Fitting a Minibinder to an Enterobacter Fimbrial Protein

A protein surface that mixes oily and charged groups poses a double problem: a partner must cover the nonpolar atoms without stranding the charges away from water. This site on a fimbrial protein from Enterobacter is such a surface, with methionines and threonines on its strands, and tyrosines, arginines and an aspartate in its loops.

The target sequence is: MIKWNLLNIVKNKIALAATLLLSAQFCYADECHMGIKGTEGGSSELVMTSYSNAIRWARSYGPGSSTTMRLIGTAEMDLNPWLESRCDAGTDGQYLRAKINPAYYDTTLSPTDGTVTYQTNIEGISFAVKIYSDAGGGYFQHGYDWVTIVPDNGDDRWDGKRWKAHIDIYQNDVDFKGNKNGETFLTPAASFPLGQMGLGYSTGSATDDNRPWTFTVTPSSFRIPIINTTCQTMQLDHGGTNIDLGEYMMSEFNGSPRTTSFMVQLLGCDNVWAVDFKMSTPKITGPDDDLLANVLTSNAAEGVGVRIRSVYRDENIKPASTTITYYGTDTSQGAGVGMLTFTAELVKDGKPMKAGNFKGQTTFTTTYY

The starting design is a 69-residue minibinder: MKDYKVYIKGYKEIKRKEYYFNLKDGKKVVVISFLFIDKKDRKIRVLLYVFIDKEGDESVKKIIIPLDD

Modelled complex:
């Protein structure tokens, strides 16, 4: 009798306490959220569904030649997990805002006022990210706090909206130094958070408190093919392997040097942004090791050497130590022909002169990127 | 060959030189090297590639080379 009555009283008190605790768990503010109920404050990775083109480098005149950001491609992206925004009924006055992660955006240049870009696996190639739905969206923007992307919108604008991403891919003429590592795919540089987007009333603090959504990339988020950098053939303008300097009288070496122009043609080039050129020379002469020496031993001229000069740089090329980088070789705008232009001059080398035959010899080496 | 001029905003031409090439297929290339300077003594080089076909028709490419890097 006593035990039965005590048990009933304890059961009733436990049920009453459980009811009060459950009631406290269901108090929510009326708002819009990025994410369906129970997923708010989540995270999605960008995952490419399509791209505009395989990557070709835009022509530039070298690093720092301009401050232009050049659009070289785009891609469309899904979100994983998928993202749908939801509103409580009658919710209004919800702004879409973005907040970047300041550790990971590229600070060199912006493609438009305020738009940030993010690093790819290639220095000087970056991407801007747009998050959007049928109700609107926008790019991640510069700022140390929440930036309004879409102003106040009236009732239920964001309810039931599915979100996607779009990227614009830029070549930055300040920082781009070519595809030095021979990358075959363009990807994000690493795994990192881009930033957050959230819905909220007219203040940025309201967005912070409203469980904003985080957007991320990994090196698998996009993989866009890069067109191979190649040239098929290197040849002289007149053909063959010889440059005829002609015949000289000894008195000619007291005046201005006679100049012979020649061109090294690069044929069958594709996706070449720059060309490194150098010489490998078996015999060198001159006071600064700056001349091709005579390789002949029979009836050999003495006291002269050949000076090779770059027309592009307007400078002498030391036959063993100078590399010349040619920019603006246009393989994307025409016949796929690079034209490396030089002069050759037969000059005194500082040793006593003797008449005879002369032959200088060198090997040209090119590297494309 | 036509008389080519190059205009670069904020720059004045201080030097030019021409280089002549006869290609194996009978075509010609003339490279015109221009040196330009601005009010702050910053220099650029412009190379103008003049392609002359067998019929004498001319086409042009331009390359700009910054010199103060």
């Amino acid at each position: 009798m006593i035990k039965w009555n005590l048990l009933n009283i304890v059961k009733n008190k436990i049920a009453l306490a459980a009811t009060l605790l459950l009631s406290a768990q269901f108090c929510y503010a009326d708002e819009c959220h990025m994410g369906i109920k129970g997923t708010e404050g989540g995270s999605s990775e960008l995952v490419m569904t399509s791209y505009s083109n395989a990557i070709r480098w835009a022509r530039s005149y070298g690093p720092g030649s301009s401050t232009t950001m050049r659009l070289i491609g785009t891609a469309e992206m899904d979100l994983n997990p998928w993202l749908e925004s939801r509103c409580d009924a009658g919710t209004d006055g919800q702004y879409l805002r973005a907040k970047i992660n300041p550790a990971y955006y590229d600070t060199t240049l912006s493609p438009t006022d305020g738009t940030v870009t993010y690093q790819t696996n290639i220095e000087g190639i970056s991407f801007a990210v747009k998050i959007y739905s049928d109700a609107g969206g926008g790019y991640f923007q510069h700022g140390y706090d929440w930036v309004t992307i879409v102003p106040d919108n009236g009732d239920d604008r964001w309810d039931g909206k599915r979100w996607k991403a779009h990227i614009d891919i830029y070549q930055n003429d300040v920082d781009f130094k070519g595809n030095k590592n021979g990358e075959t795919f363009l990807t994000p540089a690493a795994s990192f958070p881009l930033g957050q987007m959230g819905l909220g009333y007219s203040t940025g603090s309201a967005t912070d408190d409203n469980r904003p959504w985080t957007f991320t990339v990994t090196p698998s988020s996009f993989r866009i093919p890069i067109i191979n950098t190649t040239c098929q053939t290197m040849q002289l303008d007149h053909g063959g392997t010889n440059i005829d300097l002609g015949e000289y009288m000894m008195s000619e070496f007291n005046g201005s040097p006679r100049t012979t122009s020649f061109m090294v043609q690069l044929l069958g080039c594709d996706n070449v942004w720059a060309v490194d050129f150098k010489m490998s020379t078996p015999k060198i002469t001159g006071p600064d090791d700056d001349l091709l020496a005579n390789v002949l031993t029979s009836n050999a001229a003495e006291g002269v050497g050949v000076r090779i000069r770059s027309v592009y740089r307007d400078e002498n090329i030391k036959p063993a130590s100078t590399t010349i980088t040619y920019y603006g070789t246009d393989t994307s705008q025409g016949a796929g022909v690079g034209m490396l232009t030089f002069t050759a001059e037969l000059v005194k080398d500082g040793k006593p002169m003797k008449a005879g035959n002369f032959k200088g010899q060198t090997t040209f080496t090119t590297t494309y990127y | 060959m036509k008389d080519y001029k190059v205009y670069i905003k904020g720059y004045k031409e201080i030097k030019r030189k021409e280089y002549y090439f006869n290609l194996k297929d009978g075509k010609k290339v003339v490279v015109i090297s221009f040196l330009f300077i601005d009010k702050k003594d910053r220099k650029i080089r412009v190379l103008l590639y003049v392609f002359i076909d067998k019929e004498g028709d001319e086409s042009v490419k331009k390359i700009i080379i910054p010199l103060d890097d």

All structures and binding effects here are computed predictions, and experiments might show otherwise. Each round mutates the incumbent, the best binder so far, and is judged against it.

Round 1 combines Y19V and F21V in the binder's first strand. If tested, this pair should come out far behind the incumbent. Binder Y19 originally rests on target V311 and T343, while binder F21 lies across target S261, F262, M263 and T341. With the valines, no reliable complex emerges. Short side chains probably cannot cover what the rings cover, although the two losses cannot be weighed separately.

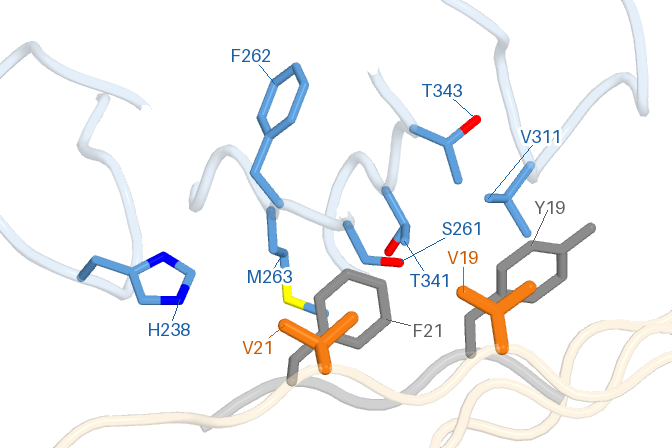
Y19V and F21V are shown with old side chains in gray, new ones in orange, and target residues including F262, M263, V311 and T343 in blue. In every panel, a dashed line is a polar contact in that particular model; the text counts only contacts that most of the models share.

Round 2 places I63D in the fourth strand. The variant's predicted engagement with the target intensifies. The isoleucine lies against target Y61, whereas the aspartate forms a salt bridge with target R59. This charge pairing appears to outweigh a lost hydrogen bond from binder Y49 to the backbone of target M339. I63D is carried forward.

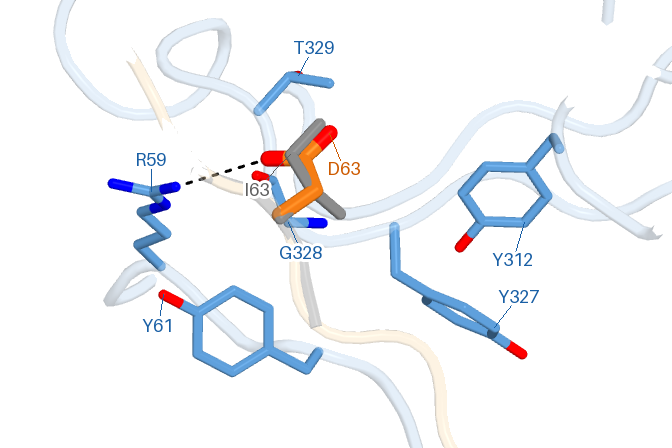
I63D is shown with target R59, Y61, Y312 and T329.

Round 3 pairs F21R with F51Y in the third strand. For the modelled complex, this is a strongly affinity-reducing change. Binder F21 occupies the patch around target M263, and binder F51 touches target M339, but the variant cannot be placed with confidence. Both mutations bring polar groups to nonpolar contacts, where shedding water may be costly. Neither is kept.

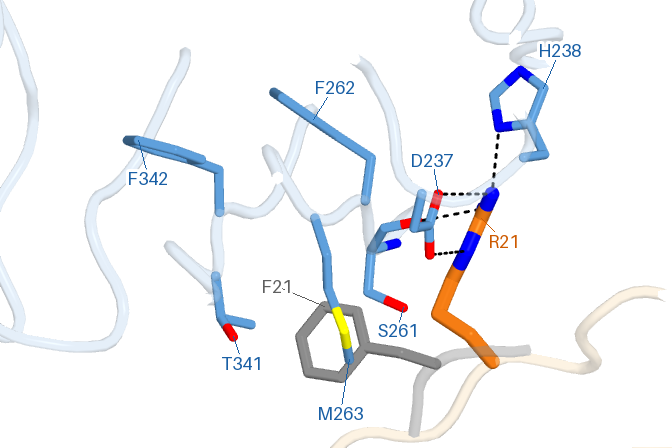
F21R is shown with target D237, F262, M263 and T341.

Round 4 joins V29L, in the second strand, to D63K. In a test, the variant should fall far behind the incumbent. Binder V29 contacts target M263 and M339, whereas leucine only grazes M263. The lysine lies against target Y61, giving up the bridge to target R59, whose charge it shares. Binder L23 and K24 also lose their hold on the target loop at D237 and H238. Poor fit, charge reversal or both could be responsible.

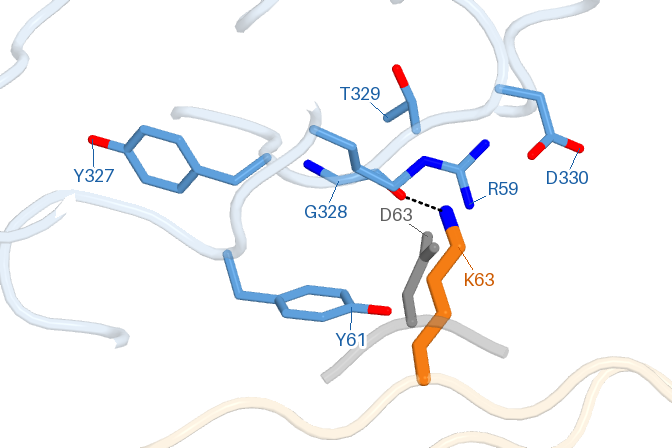
D63K is shown with target R59, Y61, T329 and D330.

Round 5 introduces F21W and the loop mutation K24N. Engagement is predicted to fade sharply. In the incumbent, F21 fills its patch, while K24 touches target H238 and shares a backbone hydrogen bond with target D237. The variant has no dependable binding arrangement. Tryptophan may be too bulky, but the loop mutation prevents a firm conclusion.

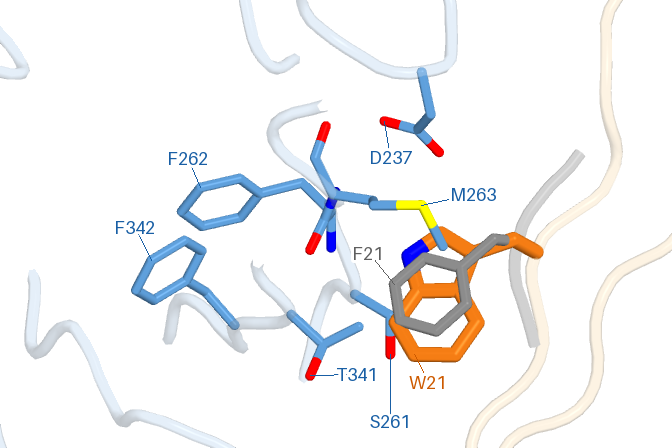
F21W is shown with target S261, F262, M263 and T341.

Round 6 combines F36L, in the second strand, with D63F. The computed effect is a reduction in affinity. Neither residue at binder position 36 makes lasting contact with the target. The new phenylalanine settles against target Y61 and G328, but the bridge to target R59 disappears, as does one between binder K15 and target D314. As in round 2, nonpolar packing at position 63 seems less useful than a complementary charge.

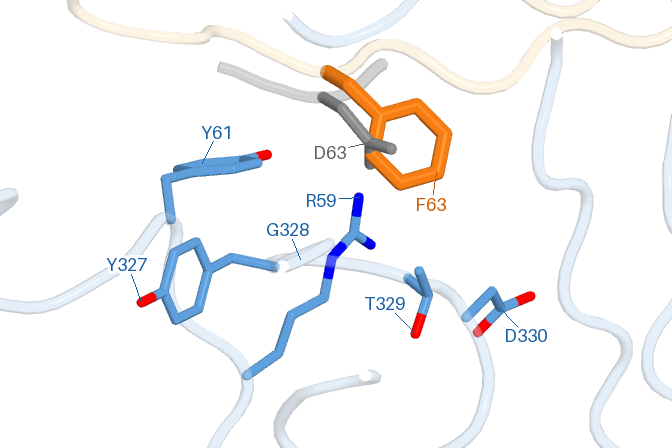
D63F is shown with target R59, Y61 and G328.

Round 7 brings together K24G and, in the fourth strand, I65E. If tested, they should trail the incumbent. Glycine loses the backbone hydrogen bond to target D237, perhaps because it loosens the loop. Glutamate scarcely reaches target Y312, whose ring offers isoleucine a natural nonpolar partner. Binder K15, L23 and V29 lose contacts too, so the disturbance is widespread.

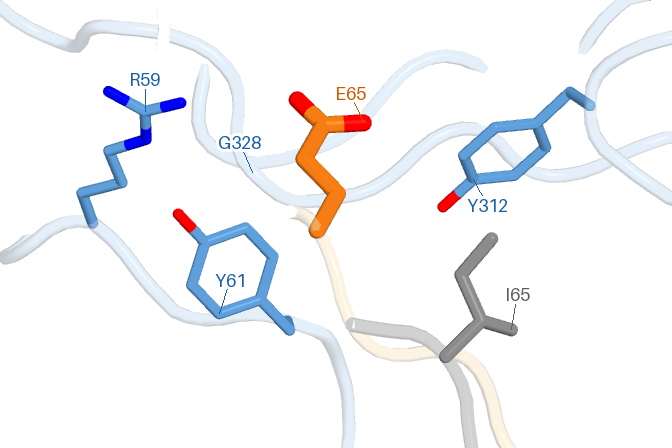
I65E is shown with target R59, Y61 and Y312, the old binder overlaid on the new pose.

Round 8 makes K24T and, in the third strand, R45K. Predicted engagement with the target grows stronger. Threonine preserves the loop contacts with target D237 and H238. Lysine keeps the arginine's salt bridge to target D314, and adds contact with target Y312 and a hydrogen bond to the backbone of target V311. Its compact charged tip may fit better, though neither mutation is tried alone. Binder F21 and L67 gain contacts with target D237 and R313 respectively, while binder K15 loses its bridge and binder V29 eases off target M263. Both mutations are carried forward.

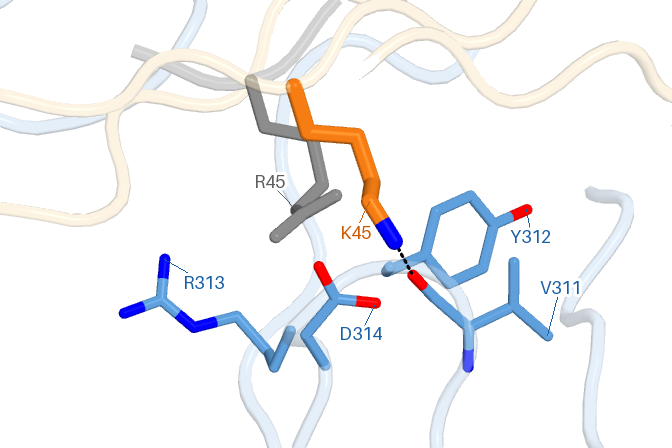
R45K is shown with target V311, Y312, R313 and D314.

Round 9 tries V29Y alone. For the complex, this is predicted to be a strongly affinity-reducing change. The incumbent's valine only brushes target M263 and M339, whereas tyrosine presses against both. These contacts do not explain the result, but they show that more contact need not mean a better design.

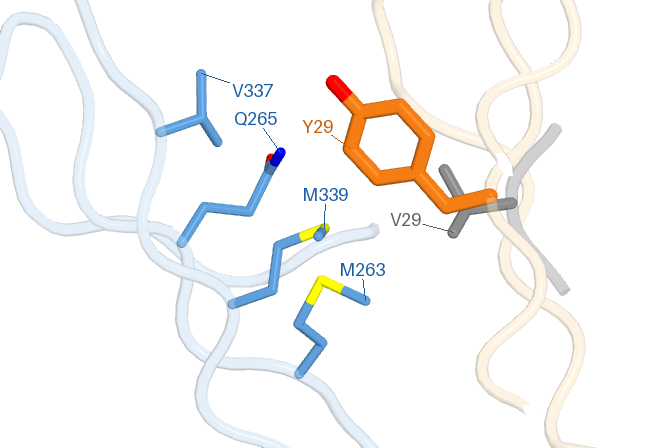
V29Y is shown with target M263, Q265, V337 and M339.

Round 10 pairs K15E, in the first strand, with F51V. If tested, the pair should come out ahead of the incumbent. Binder K15 has no stable partner by now, and glutamate puts a like charge near target D314. Valine retains little of the phenylalanine's contact with target M339. Neither local change explains the gain. However, binder V29 now sits against target M263 and M339, and binder L23 reaches target Q265, so removing the ring may let other residues settle. Both mutations join the incumbent.

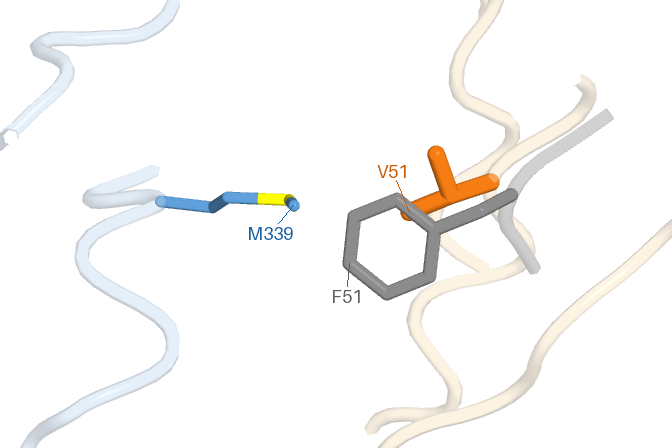
F51V is shown with target M339.

Round 11 introduces V29G and I65G. Engagement is expected to weaken greatly. Binder position 29 leaves both target methionines, and position 65 trades its packing on target Y312 for a glancing contact with target Y61. Binder Y49 shifts from target M339 toward M263 and Q265, and binder D63 loses its salt bridge. Glycine removes nonpolar surface and may also destabilize both strands.

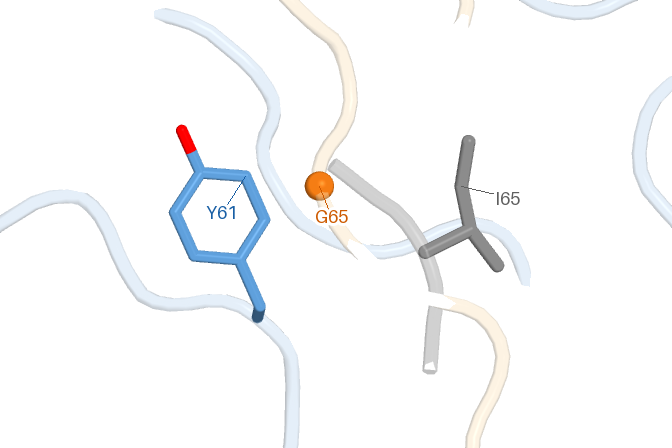
I65G is shown with target Y61, the old binder overlaid on the new pose.

Round 12 combines the reversion K45R with the loop mutation L67R. In the modelled complex, this change lowers affinity. Binder R45 still bridges to target D314 but lacks lysine's hydrogen bond to target V311, consistent with round 8. Binder R67 abandons leucine's contact with target R313, plausibly because the two positive charges repel.

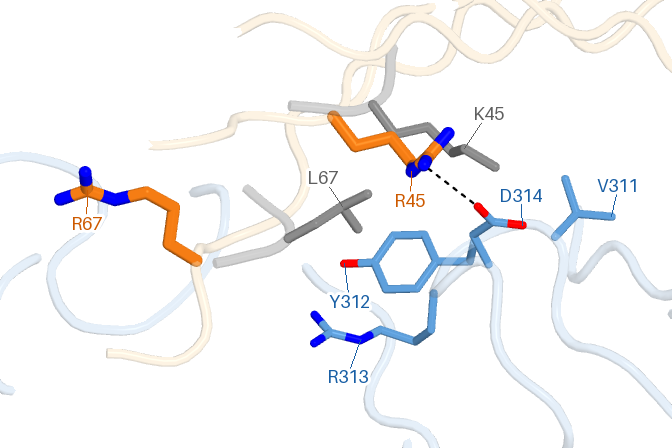
K45R and L67R are shown with target V311, Y312, R313 and D314.

Round 13 makes L35R in the second strand and Y49T in the third. In a test, this variant should finish behind the incumbent. Arginine turns leucine's faint contact with target D314 into a salt bridge. Threonine, however, only skims target M339, where tyrosine covers both M339 and V337. Despite some added packing elsewhere, binder P66 loses its backbone hydrogen bond to target R313, and binder L67 leaves that residue too. The new bridge apparently cannot repay these losses.

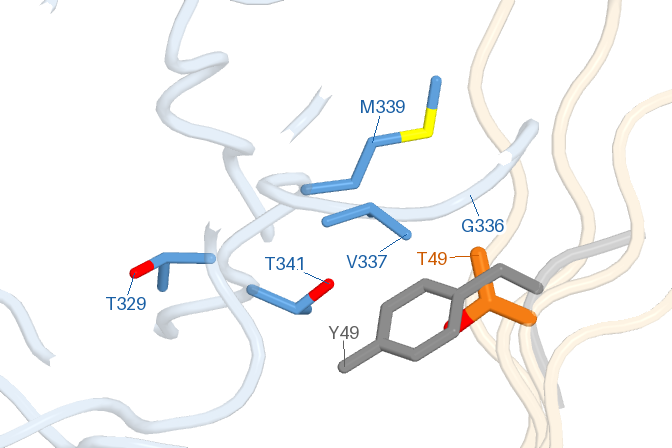
Y49T is shown with target V337, M339 and T341.

Round 14 tries L35I alone. Its predicted engagement with the target fades. Leucine's slight contact with target D314 vanishes, and although binder V51 gains contact with target M339, binder P66 and L67 again release target R313. Since both variants at position 35 share this loss, leucine may help indirectly to position the binder's tail.

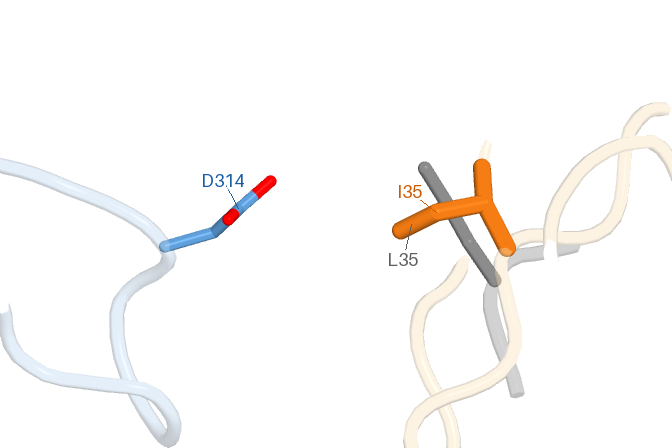
L35I is shown with target D314.

The best design overall is the incumbent from round 10, which carries K15E, K24T, R45K, F51V and I63D. It has a confidently modelled interface and is predicted to bind far better than the starting design.

Its sequence is: MKDYKVYIKGYKEIERKEYYFNLTDGKKVVVISFLFIDKKDRKIKVLLYVVIDKEGDESVKKDIIPLDD

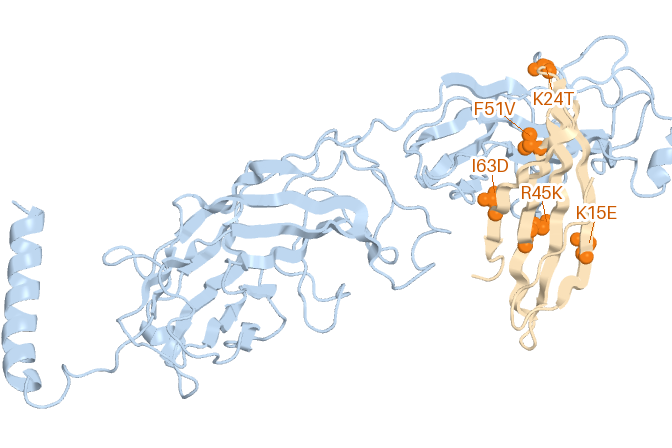
The final complex shows the target in pale blue and the binder in pale orange, with side chains that differ from the start as orange spheres.

Against this target, the predictions favor well-fitted nonpolar contacts supported by specific charge pairs. Aromatic side chains at binder positions 19, 21 and 49 cover the target around V311, M263 and M339 respectively. A modest valine at binder position 29 meets both methionines, while position 51 need not carry a ring. Binder L47 and I65 supply aliphatic surface to target Y312, as binder L67 does to target R313. The favored charges are an aspartate at binder position 63 for target R59 and a lysine at position 45 for target D314. Binder L23 and T24 hold the target loop at D237 and H238.

The predictions disfavor tyrosine at binder position 29 and replacement of binder L35. With less certainty, because the mutations come in pairs, they also argue against replacing binder Y19, F21 or Y49, putting glycine at contact positions, introducing charge at 65 or 67, and removing the acid at 63.